Editing a nanobody against an Sm domain-containing protein

The starting design is a 125-residue nanobody that lays its CDR3 loop along a strand of the target, an Sm domain-containing protein from Debaryomycetaceae, with CDR1 resting alongside. All structures and binding outcomes here come from computation, and none has been measured.

Target sequence: MTGLSPESLISAQMHVTITDCRNFDGILTAIDPFGNLLLSETYEISKDKFDDSKVHQRKIGLVSIPRSTIKSIKVDKRTHERIFKS

Starting nanobody, numbered sequentially along the chain: EVQLQASGGGFVQPGGSLRLSCAASGYTLSNYPIGWFRQAPGKEREFVSAISGGGGVTTYYADSVKGRFTISRDNSKNTVYLQMNSLRAEDTATYYCAPALFENIPLTPNDDDYWGQGTQVTVSS

Predicted starting complex, target first:
């Protein structure tokens, strides 16, 4: 079926924000039956505690993000626009 | 570029009703799950309601609005609606619509503030 589903984002670079304000930028590799996201080539992104304009990146590699912690998902503009094609 | 436009907000007294609309130009919304989200000043944006895409008509509601709000879709008008009844002061917020994954997770572009202006709902006596 055409349209938006979580599986349509497999292989997309995505930015995931979770409940404790941590952010992860990685490639969606898999989604388990409970909706948990498996990201590869993942970096944790955090703001400098003294200068909100600065960010720090820490390479994590492979990470599983629990579905219950996810607040939002961002993808690049081209990926977002492709998802909405009719 | 996809643009979702929320409208229909206003000023109402407690117990009143409003209907919000989420419309898109240039794209067909019927295949996409669409959600309503709201943000009061000084608070984080929170999930309100969502409706599935595709052939199904599955709806989801935050506990705080269940029984009072109804989400619906009119594919002939390419529009998703949020009917808000029995409004309360705590419903005061700016309301936004966006694609929703996993019932309640907004999916937005990473380069811009996708949320735009939204539509203001103010509930006060």
């Amino acid at each position: 079926m055409t349209g938006l589903s979580p599986e349509s984002l497999i292989s997309a670079q995505m930015h995931v924000t979770i409940t404790d304000c941590r952010n992860f930028d990685g490639i969606l590799t898999a989604i388990d039956p409970f909706g948990n996201l498996l990201l590869s080539e993942t970096y944790e992104i955090s703001k400098d505690k003294f200068d909100d304009s600065k960010v720090h990146q820490r390479k994590i590699g492979l990470v599983s993000i629990p579905r219950s912690t996810i607040k939002s998902i961002k993808v690049d503009k081209r990926t977002h626009e492709r998802i909405f094609k009719s | 570029e996809v643009q979702l436009q929320a409208s229909g907000g206003g000023f109402v007294q407690p117990g009143g009703s409003l209907r919000l609309s989420c419309a898109a130009s240039g794209y067909t919304l019927s295949n996409y799950p669409i959600g309503w989200f709201r943000q009061a000043p000084g608070k984080e944006r929170e999930f309100v309601s969502a409706i599935s895409g595709g052939g199904g008509v599955t709806t989801y509601y935050a506990d705080s609005v269940k029984g009072r709000f109804t989400i619906s879709r009119d594919n002939s008008k390419n529009t998703v609606y949020l009917q808000m009844n029995s409004l309360r002061a705590e419903d005061t917020a700016t309301y936004y619509c966006a694609p929703a994954l996993f019932e309640n997770i907004p999916l937005t572009p990473n380069d811009d503030d996708y949320w735009g202006q939204g539509t203001q709902v103010t509930v006060s006596s």

In CDR3, Pro106, Thr108 and Asn110 form backbone hydrogen bonds with the target's Ile73 and Val75. Phe102, Ile105 and Leu107 supply hydrophobic contacts, while Tyr27 and Tyr32 of CDR1 lean on the target's helical Phe84. Each round edits the parent, meaning the best design so far, and is judged against it.

What happens with tryptophan in place of Tyr27, tryptophan in place of Ile105 and tyrosine in place of Asp112? The variant is a far poorer predicted binder, and the edits are dropped. Tyr27 originally touches the target's Phe84, Ile105 sits against its Arg67, Ile70, Ser72 and Ile73, and Asp112 has no consistent partner. The variant finds no reliable placement. Crowding at 105 is plausible, but the three edits cannot be separated.

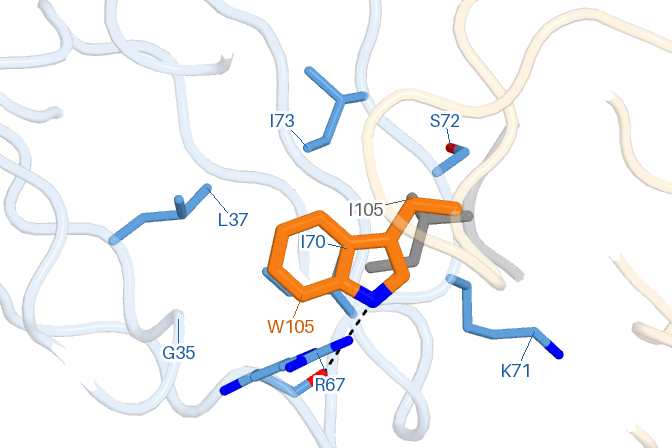
Tryptophan in place of Ile105 near the target's Arg67, Ile70 and Ile73, with the old side chain gray, the new one orange and target residues blue. In every panel, a dashed line is a polar contact in that particular model; the text goes by what most predictions agree on, which may be fewer bonds.

What about valine in place of Ile105? This edit is predicted to improve binding, and the variant becomes the parent. Valine keeps the contacts with the target's Ile70, Ser72 and Ile73 but no longer lies against Arg67. It is branched and hydrophobic like isoleucine, only one carbon smaller, which suggests a snug site where the extra carbon is unhelpful.

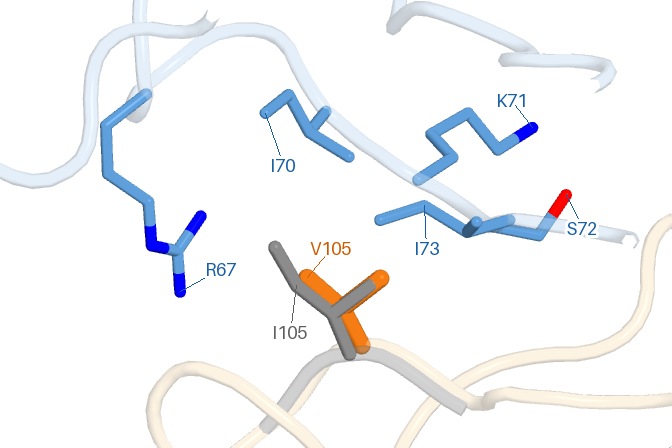
Valine in place of Ile105, with the target's Arg67, Ile70, Ser72 and Ile73.

How does the design respond to leucine in place of Phe102, isoleucine in place of Pro106 and lysine in place of Pro109? It comes out far behind in the prediction, so the parent stays. In the parent, Phe102 contacts the target's Pro6, Gly35, Leu37 and Arg67, Pro106 rests on Ser72, and Pro109 meets Lys77 and His80. The variant's position is too uncertain to read. Losing an aromatic ring, loosening the loop or putting lysine beside a target lysine could each contribute.

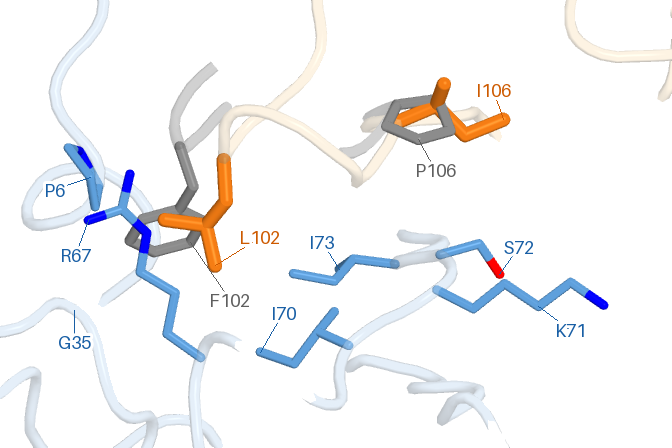
Leucine in place of Phe102 and isoleucine in place of Pro106, near the target's Pro6, Arg67 and Ser72.

And isoleucine in place of Pro106 alone? By the model, this variant is much less likely to bind, and it is discarded. The backbone hydrogen bond with the target's Ile73 survives, but the packing on Ser72 goes, and a new contact between the binder's Leu101 and the target's Pro6 does not compensate. Proline's ring restricts the backbone, so it may hold CDR3 in a shape suited to the target strand.

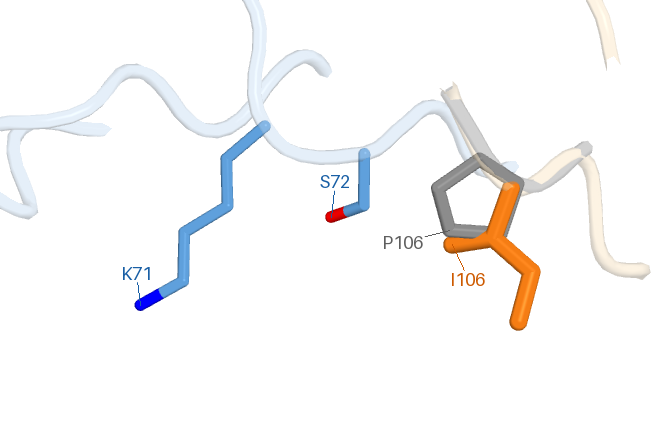
Isoleucine in place of Pro106, beside the target's Lys71 and Ser72.

What does serine in place of Val105 do? It is predicted to impair binding greatly, so valine stays. Serine trades valine's packing on the target's Ile70, Ser72 and Ile73 for a hydrogen bond to the Ile70 backbone. Nearby, the binder's Phe102 picks up both target isoleucines, and Glu103 forms a salt bridge with the target's Arg67 as Asn104 loses its bond there. These new interactions apparently cannot replace a nonpolar side chain between two isoleucines.

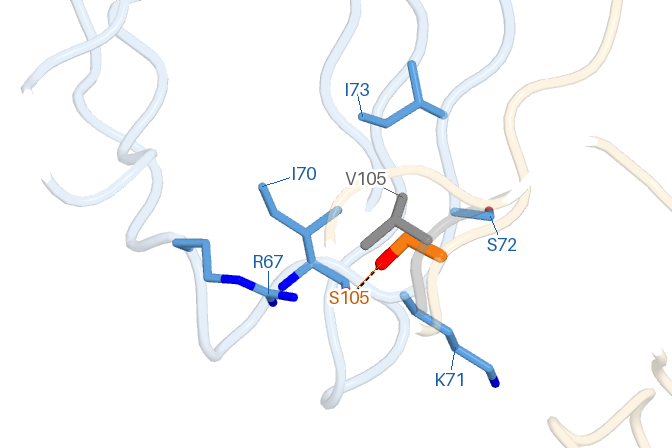
Serine in place of Val105, with the target's Ile70, Ser72 and Ile73.

What follows from phenylalanine in place of Val105, leucine in place of Pro109 and serine in place of Asp111? The result is a much poorer predicted binder and is set aside. The edits alter the residue facing the target's Ile70 and Ile73, remove the proline against His80, and take away Asp111's salt bridge with the target's Lys77. No dependable pose emerges. A large ring may not fit at 105, though here too it arrives with other changes.

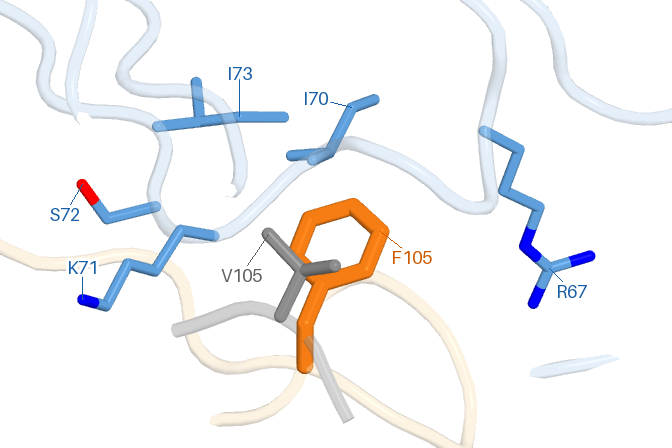
Phenylalanine in place of Val105, near the target's Arg67, Ile70 and Ile73.

How does the design fare with glutamate in place of Asn31, threonine in place of Pro109 and threonine in place of Tyr114? It comes out about level in the prediction, and the parent is retained. Asn31 only grazes the start of the target chain, whereas Glu31 makes a backbone hydrogen bond with its Gly3. Thr109 keeps proline's contacts with the target's Lys77 and His80, position 114 remains marginal, and the binder's Asp113 gains a salt bridge with Lys77. These positions seem tolerant, although opposing effects could cancel.

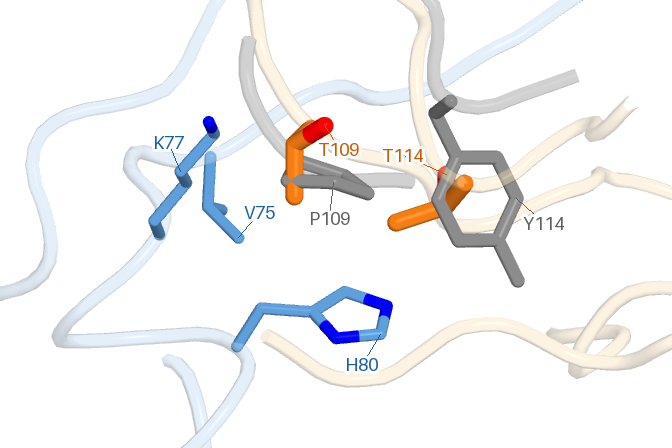
Threonine in place of Pro109 and of Tyr114, near the target's Lys77 and His80.

What is the effect of lysine in place of Leu107? The model makes binding far less likely, and the edit is rejected. Leucine nestles among the target's Leu9, Ile73, Val75 and Ile83, with its backbone hydrogen-bonded to His80. With lysine, the nanobody cannot be placed with confidence. The probable reason is the cost of burying a charge among hydrocarbon side chains.

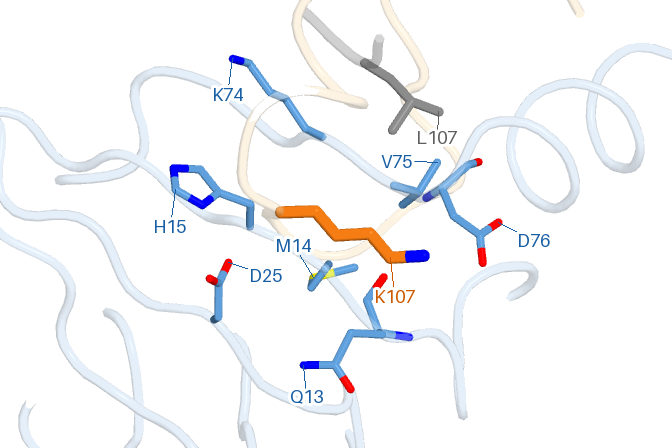
Lysine in place of Leu107, with the variant laid onto the parent's pose and the target's Asp25, Lys74, Val75 and Asp76 drawn.

What comes of phenylalanine in place of Tyr27, methionine in place of Leu107 and phenylalanine in place of Asn110? Together they are predicted to impair binding, and none is kept. Phe27 still touches the target's Phe84. Met107 keeps the target's Ile73 and reaches Leu4 and Phe84, but gives up Leu9, Val75, Ile83 and the bond to His80. Phe110 retains the backbone bond with the target's Val75 and spreads over Met14, His15 and Lys74 through Asp76. Broader contact does not ensure a better design, and no single edit can be blamed.

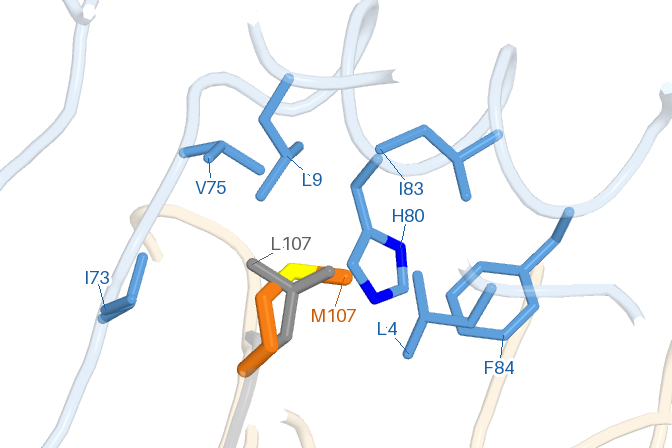
Methionine in place of Leu107, among the target's Leu4, Leu9, Ile73 and Phe84.

How about tyrosine in place of Pro106? The variant falls far behind in the prediction, so proline stays. Tyrosine preserves both the contact with the target's Ser72 and the backbone bond with Ile73. Elsewhere, however, the binder's Tyr32 leaves the target's Leu4, Phe102 leaves Leu37, and Glu1 approaches the like-charged target Glu81. Since isoleucine also fares badly here, proline's control of loop shape is a likelier explanation than any one contact.

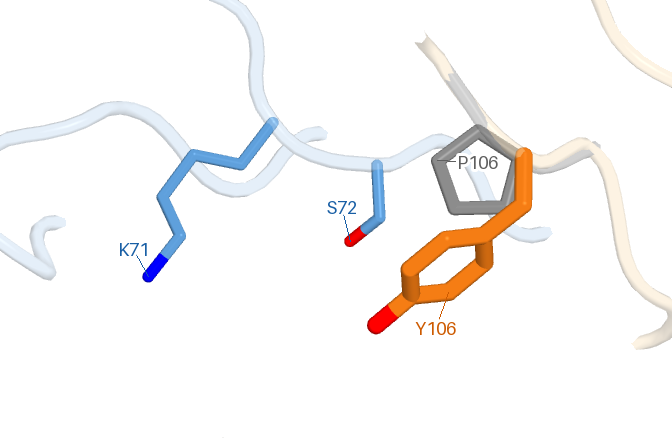
Tyrosine in place of Pro106, beside the target's Lys71 and Ser72.

What changes with serine in place of Gly56, valine in place of Leu107 and arginine in place of Asn110? This is a better predicted binder, and all three edits pass into the new parent. Position 56, in CDR2, has no lasting target contact either way. Val107 keeps the target's Ile73 and the bond to His80, trading Leu9, Val75 and Ile83 for Phe84, while the binder's Leu101 picks up the target's Ser5 and Leu9. Arg110 keeps the backbone bond with the target's Val75, lies against Val75 and Asp76, and adds a salt bridge with Asp25. A positive charge suits that acidic patch, but the gain belongs to the edits as a set.

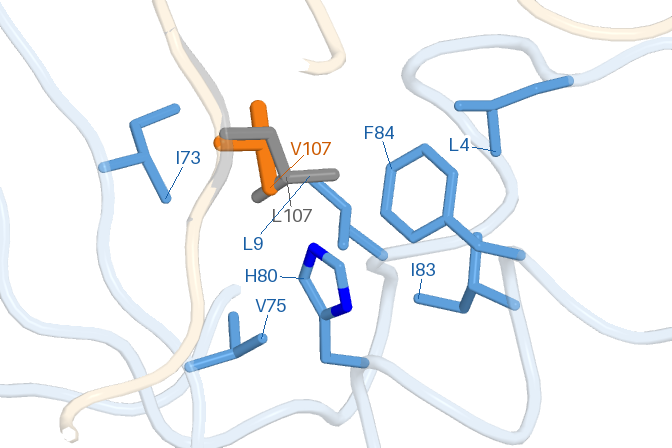
Valine in place of Leu107, among the target's Leu9, Ile73, His80 and Phe84.

What does tyrosine in place of Asn104 bring? It makes a poorer predicted binder and is not adopted. Asparagine hydrogen-bonds to the target's Arg67, while tyrosine finds no regular partner. The backbone bond from the binder's Phe102 to Arg67 disappears too, and added CDR1 contacts do not make up the difference. The small polar side chain probably helps secure this turn of the loop against the arginine.

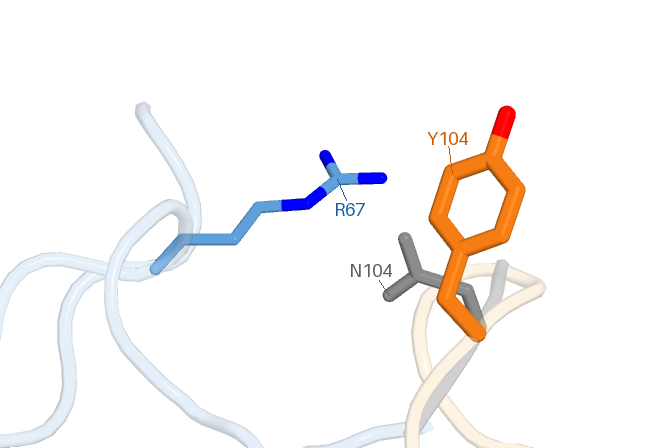
Tyrosine in place of Asn104, near the target's Arg67.

Where do aspartate in place of Tyr27, isoleucine in place of Pro99 and lysine in place of Pro106 leave the design? They leave it much less likely to bind, by the model, and the parent stands. In this parent Tyr27 only brushes the target, Pro99 rests on the target's Phe84, and Pro106 adjoins its Ser72. The variant yields no trustworthy pose. Losing Pro106 could be enough, given the earlier rounds, so little can be concluded about the other edits.

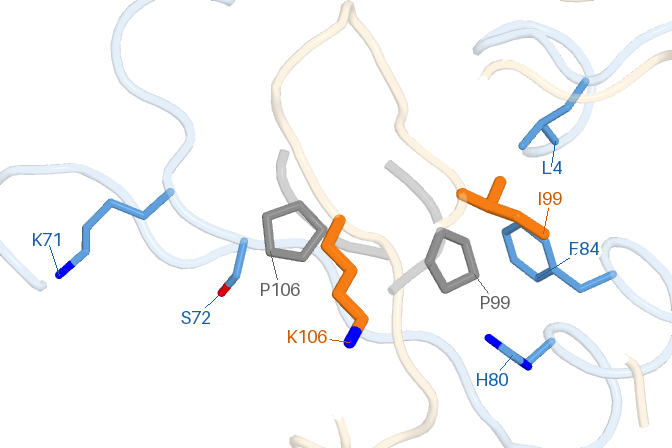
Lysine in place of Pro106 and isoleucine in place of Pro99, near the target's Lys71, Ser72 and Phe84.

What happens with histidine in place of Tyr32? The variant comes out ahead in the prediction and takes over as parent. Tyrosine contacts the target's Leu4 and Phe84 and hydrogen-bonds to the Phe84 backbone. Histidine still touches Phe84, but now meets Gly3 and bonds to the Leu4 backbone. The binder's Tyr27 returns to the target's Phe84, and Val107 swaps Phe84 for Leu4. The smaller polar ring seems to fit better between the target's N-terminal loop and its C-terminal helix.

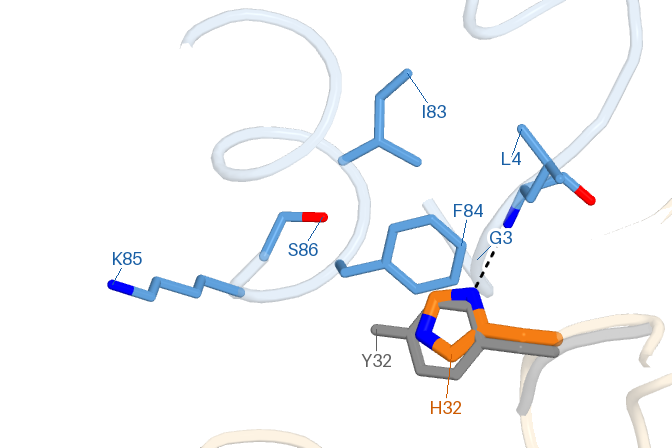
Histidine in place of Tyr32, with the target's Gly3, Leu4 and Phe84.

What about glutamine in place of Asn31? Predicted binding is essentially unchanged, and asparagine stays. Asn31 rests on the target's Thr2, whereas the longer glutamine merely skims Met1, Gly3 and Leu4. This contact at the rim evidently contributes little.

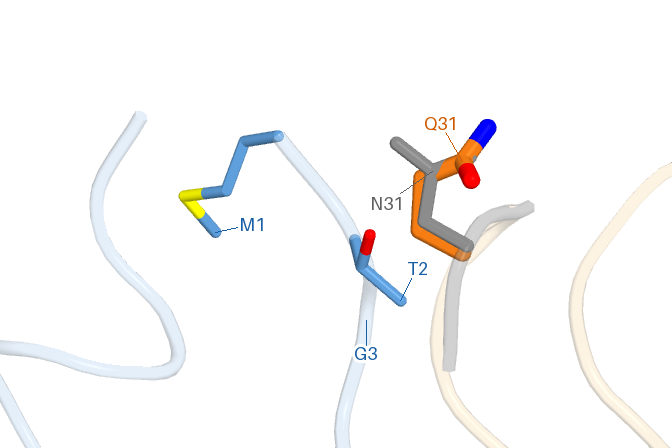
Glutamine in place of Asn31, near the target's Met1, Thr2 and Gly3.

And glycine in place of Ser52? The prediction hardly moves, so the parent is kept. Neither residue at this CDR2 position holds a contact with the target. The binder's Val2 loses touch with the target's Lys85, at no apparent cost.

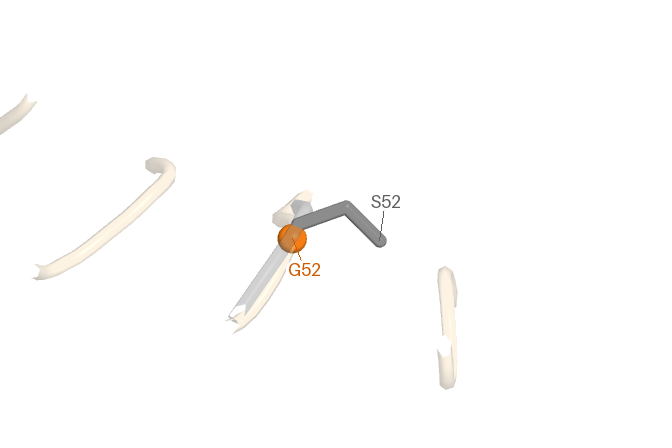
Glycine in place of Ser52, with no target residue close enough to be drawn.

How does glutamate in place of Thr108 fare? By the model it is less likely to bind, and threonine remains. The backbone bonds with the target's Ile73 and Val75 persist, and glutamate lies against Lys74 without forming a salt bridge. Meanwhile the binder's Val107 loses the target's Ile73. Threonine's branched side chain favors an extended backbone, which may suit this strand pairing better.

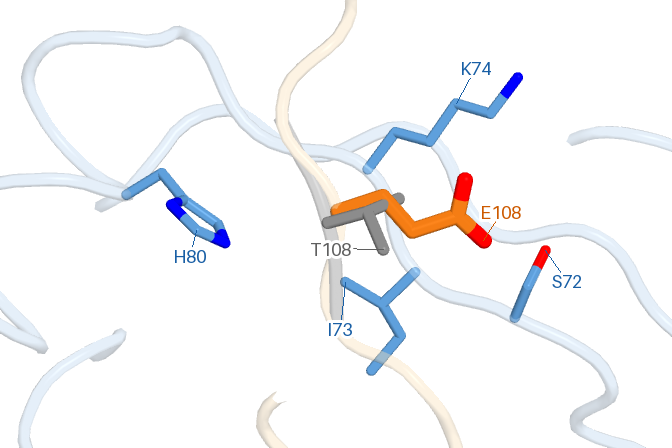
Glutamate in place of Thr108, with the target's Ile73 and Lys74.

What does isoleucine in place of Phe102 do? It is predicted to impair binding severely and is rejected. Isoleucine keeps the packing and backbone bond with the target's Arg67 but loses Pro6 and Leu37. The binder's His32 and Val107 also lose their hold on the target's N-terminal loop. The broad aromatic ring appears to bridge a surface that isoleucine cannot span.

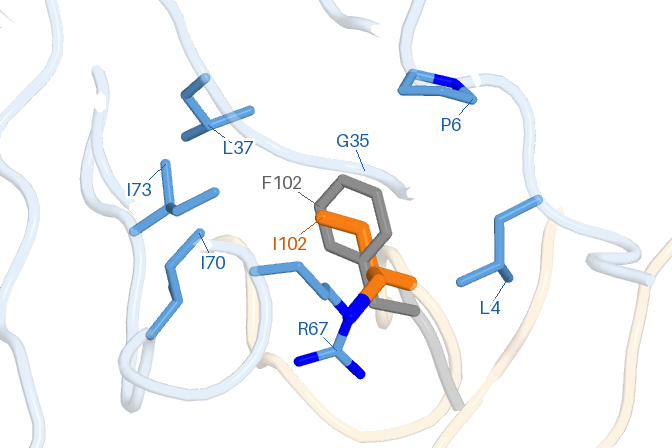
Isoleucine in place of Phe102, with the target's Pro6, Leu37 and Arg67.

The best design overall is a far better predicted binder than the start. It carries histidine in place of Tyr32, serine in place of Gly56, valine in place of both Ile105 and Leu107, and arginine in place of Asn110. In its confidently modelled interface, Arg110 forms salt bridges with the target's Asp25 and Asp76.

Final sequence: EVQLQASGGGFVQPGGSLRLSCAASGYTLSNHPIGWFRQAPGKEREFVSAISGGGSVTTYYADSVKGRFTISRDNSKNTVYLQMNSLRAEDTATYYCAPALFENVPVTPRDDDYWGQGTQVTVSS

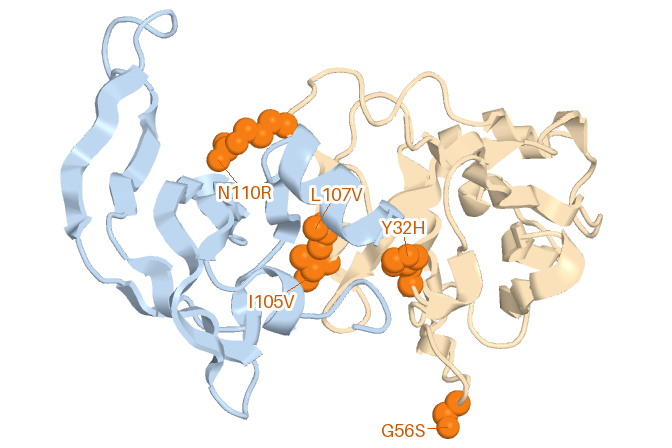
The whole final complex, with the target pale blue, the binder pale orange and side chains that differ from the start as orange spheres.

For this target, the predictions favor a CDR3 that pairs its backbone with the strand bearing Ile73 and Val75, shaped by proline at binder position 106 and threonine at 108. They favor phenylalanine at 102 against the target's Pro6 and Leu37, asparagine at 104 for its Arg67, valine at 105 between its Ile70 and Ile73, and histidine at 32 beside its Leu4 and Phe84. A hydrophobic residue suits 107 and arginine at 110 complements the target's aspartates, although Val107 and Arg110 are supported only as part of a group. Binder positions 31 and 52 appear forgiving. The predictions argue against replacing Pro106, losing the ring at 102, and putting tyrosine at 104, serine at 105, lysine at 107 or glutamate at 108, and less certainly against bulky rings at 105.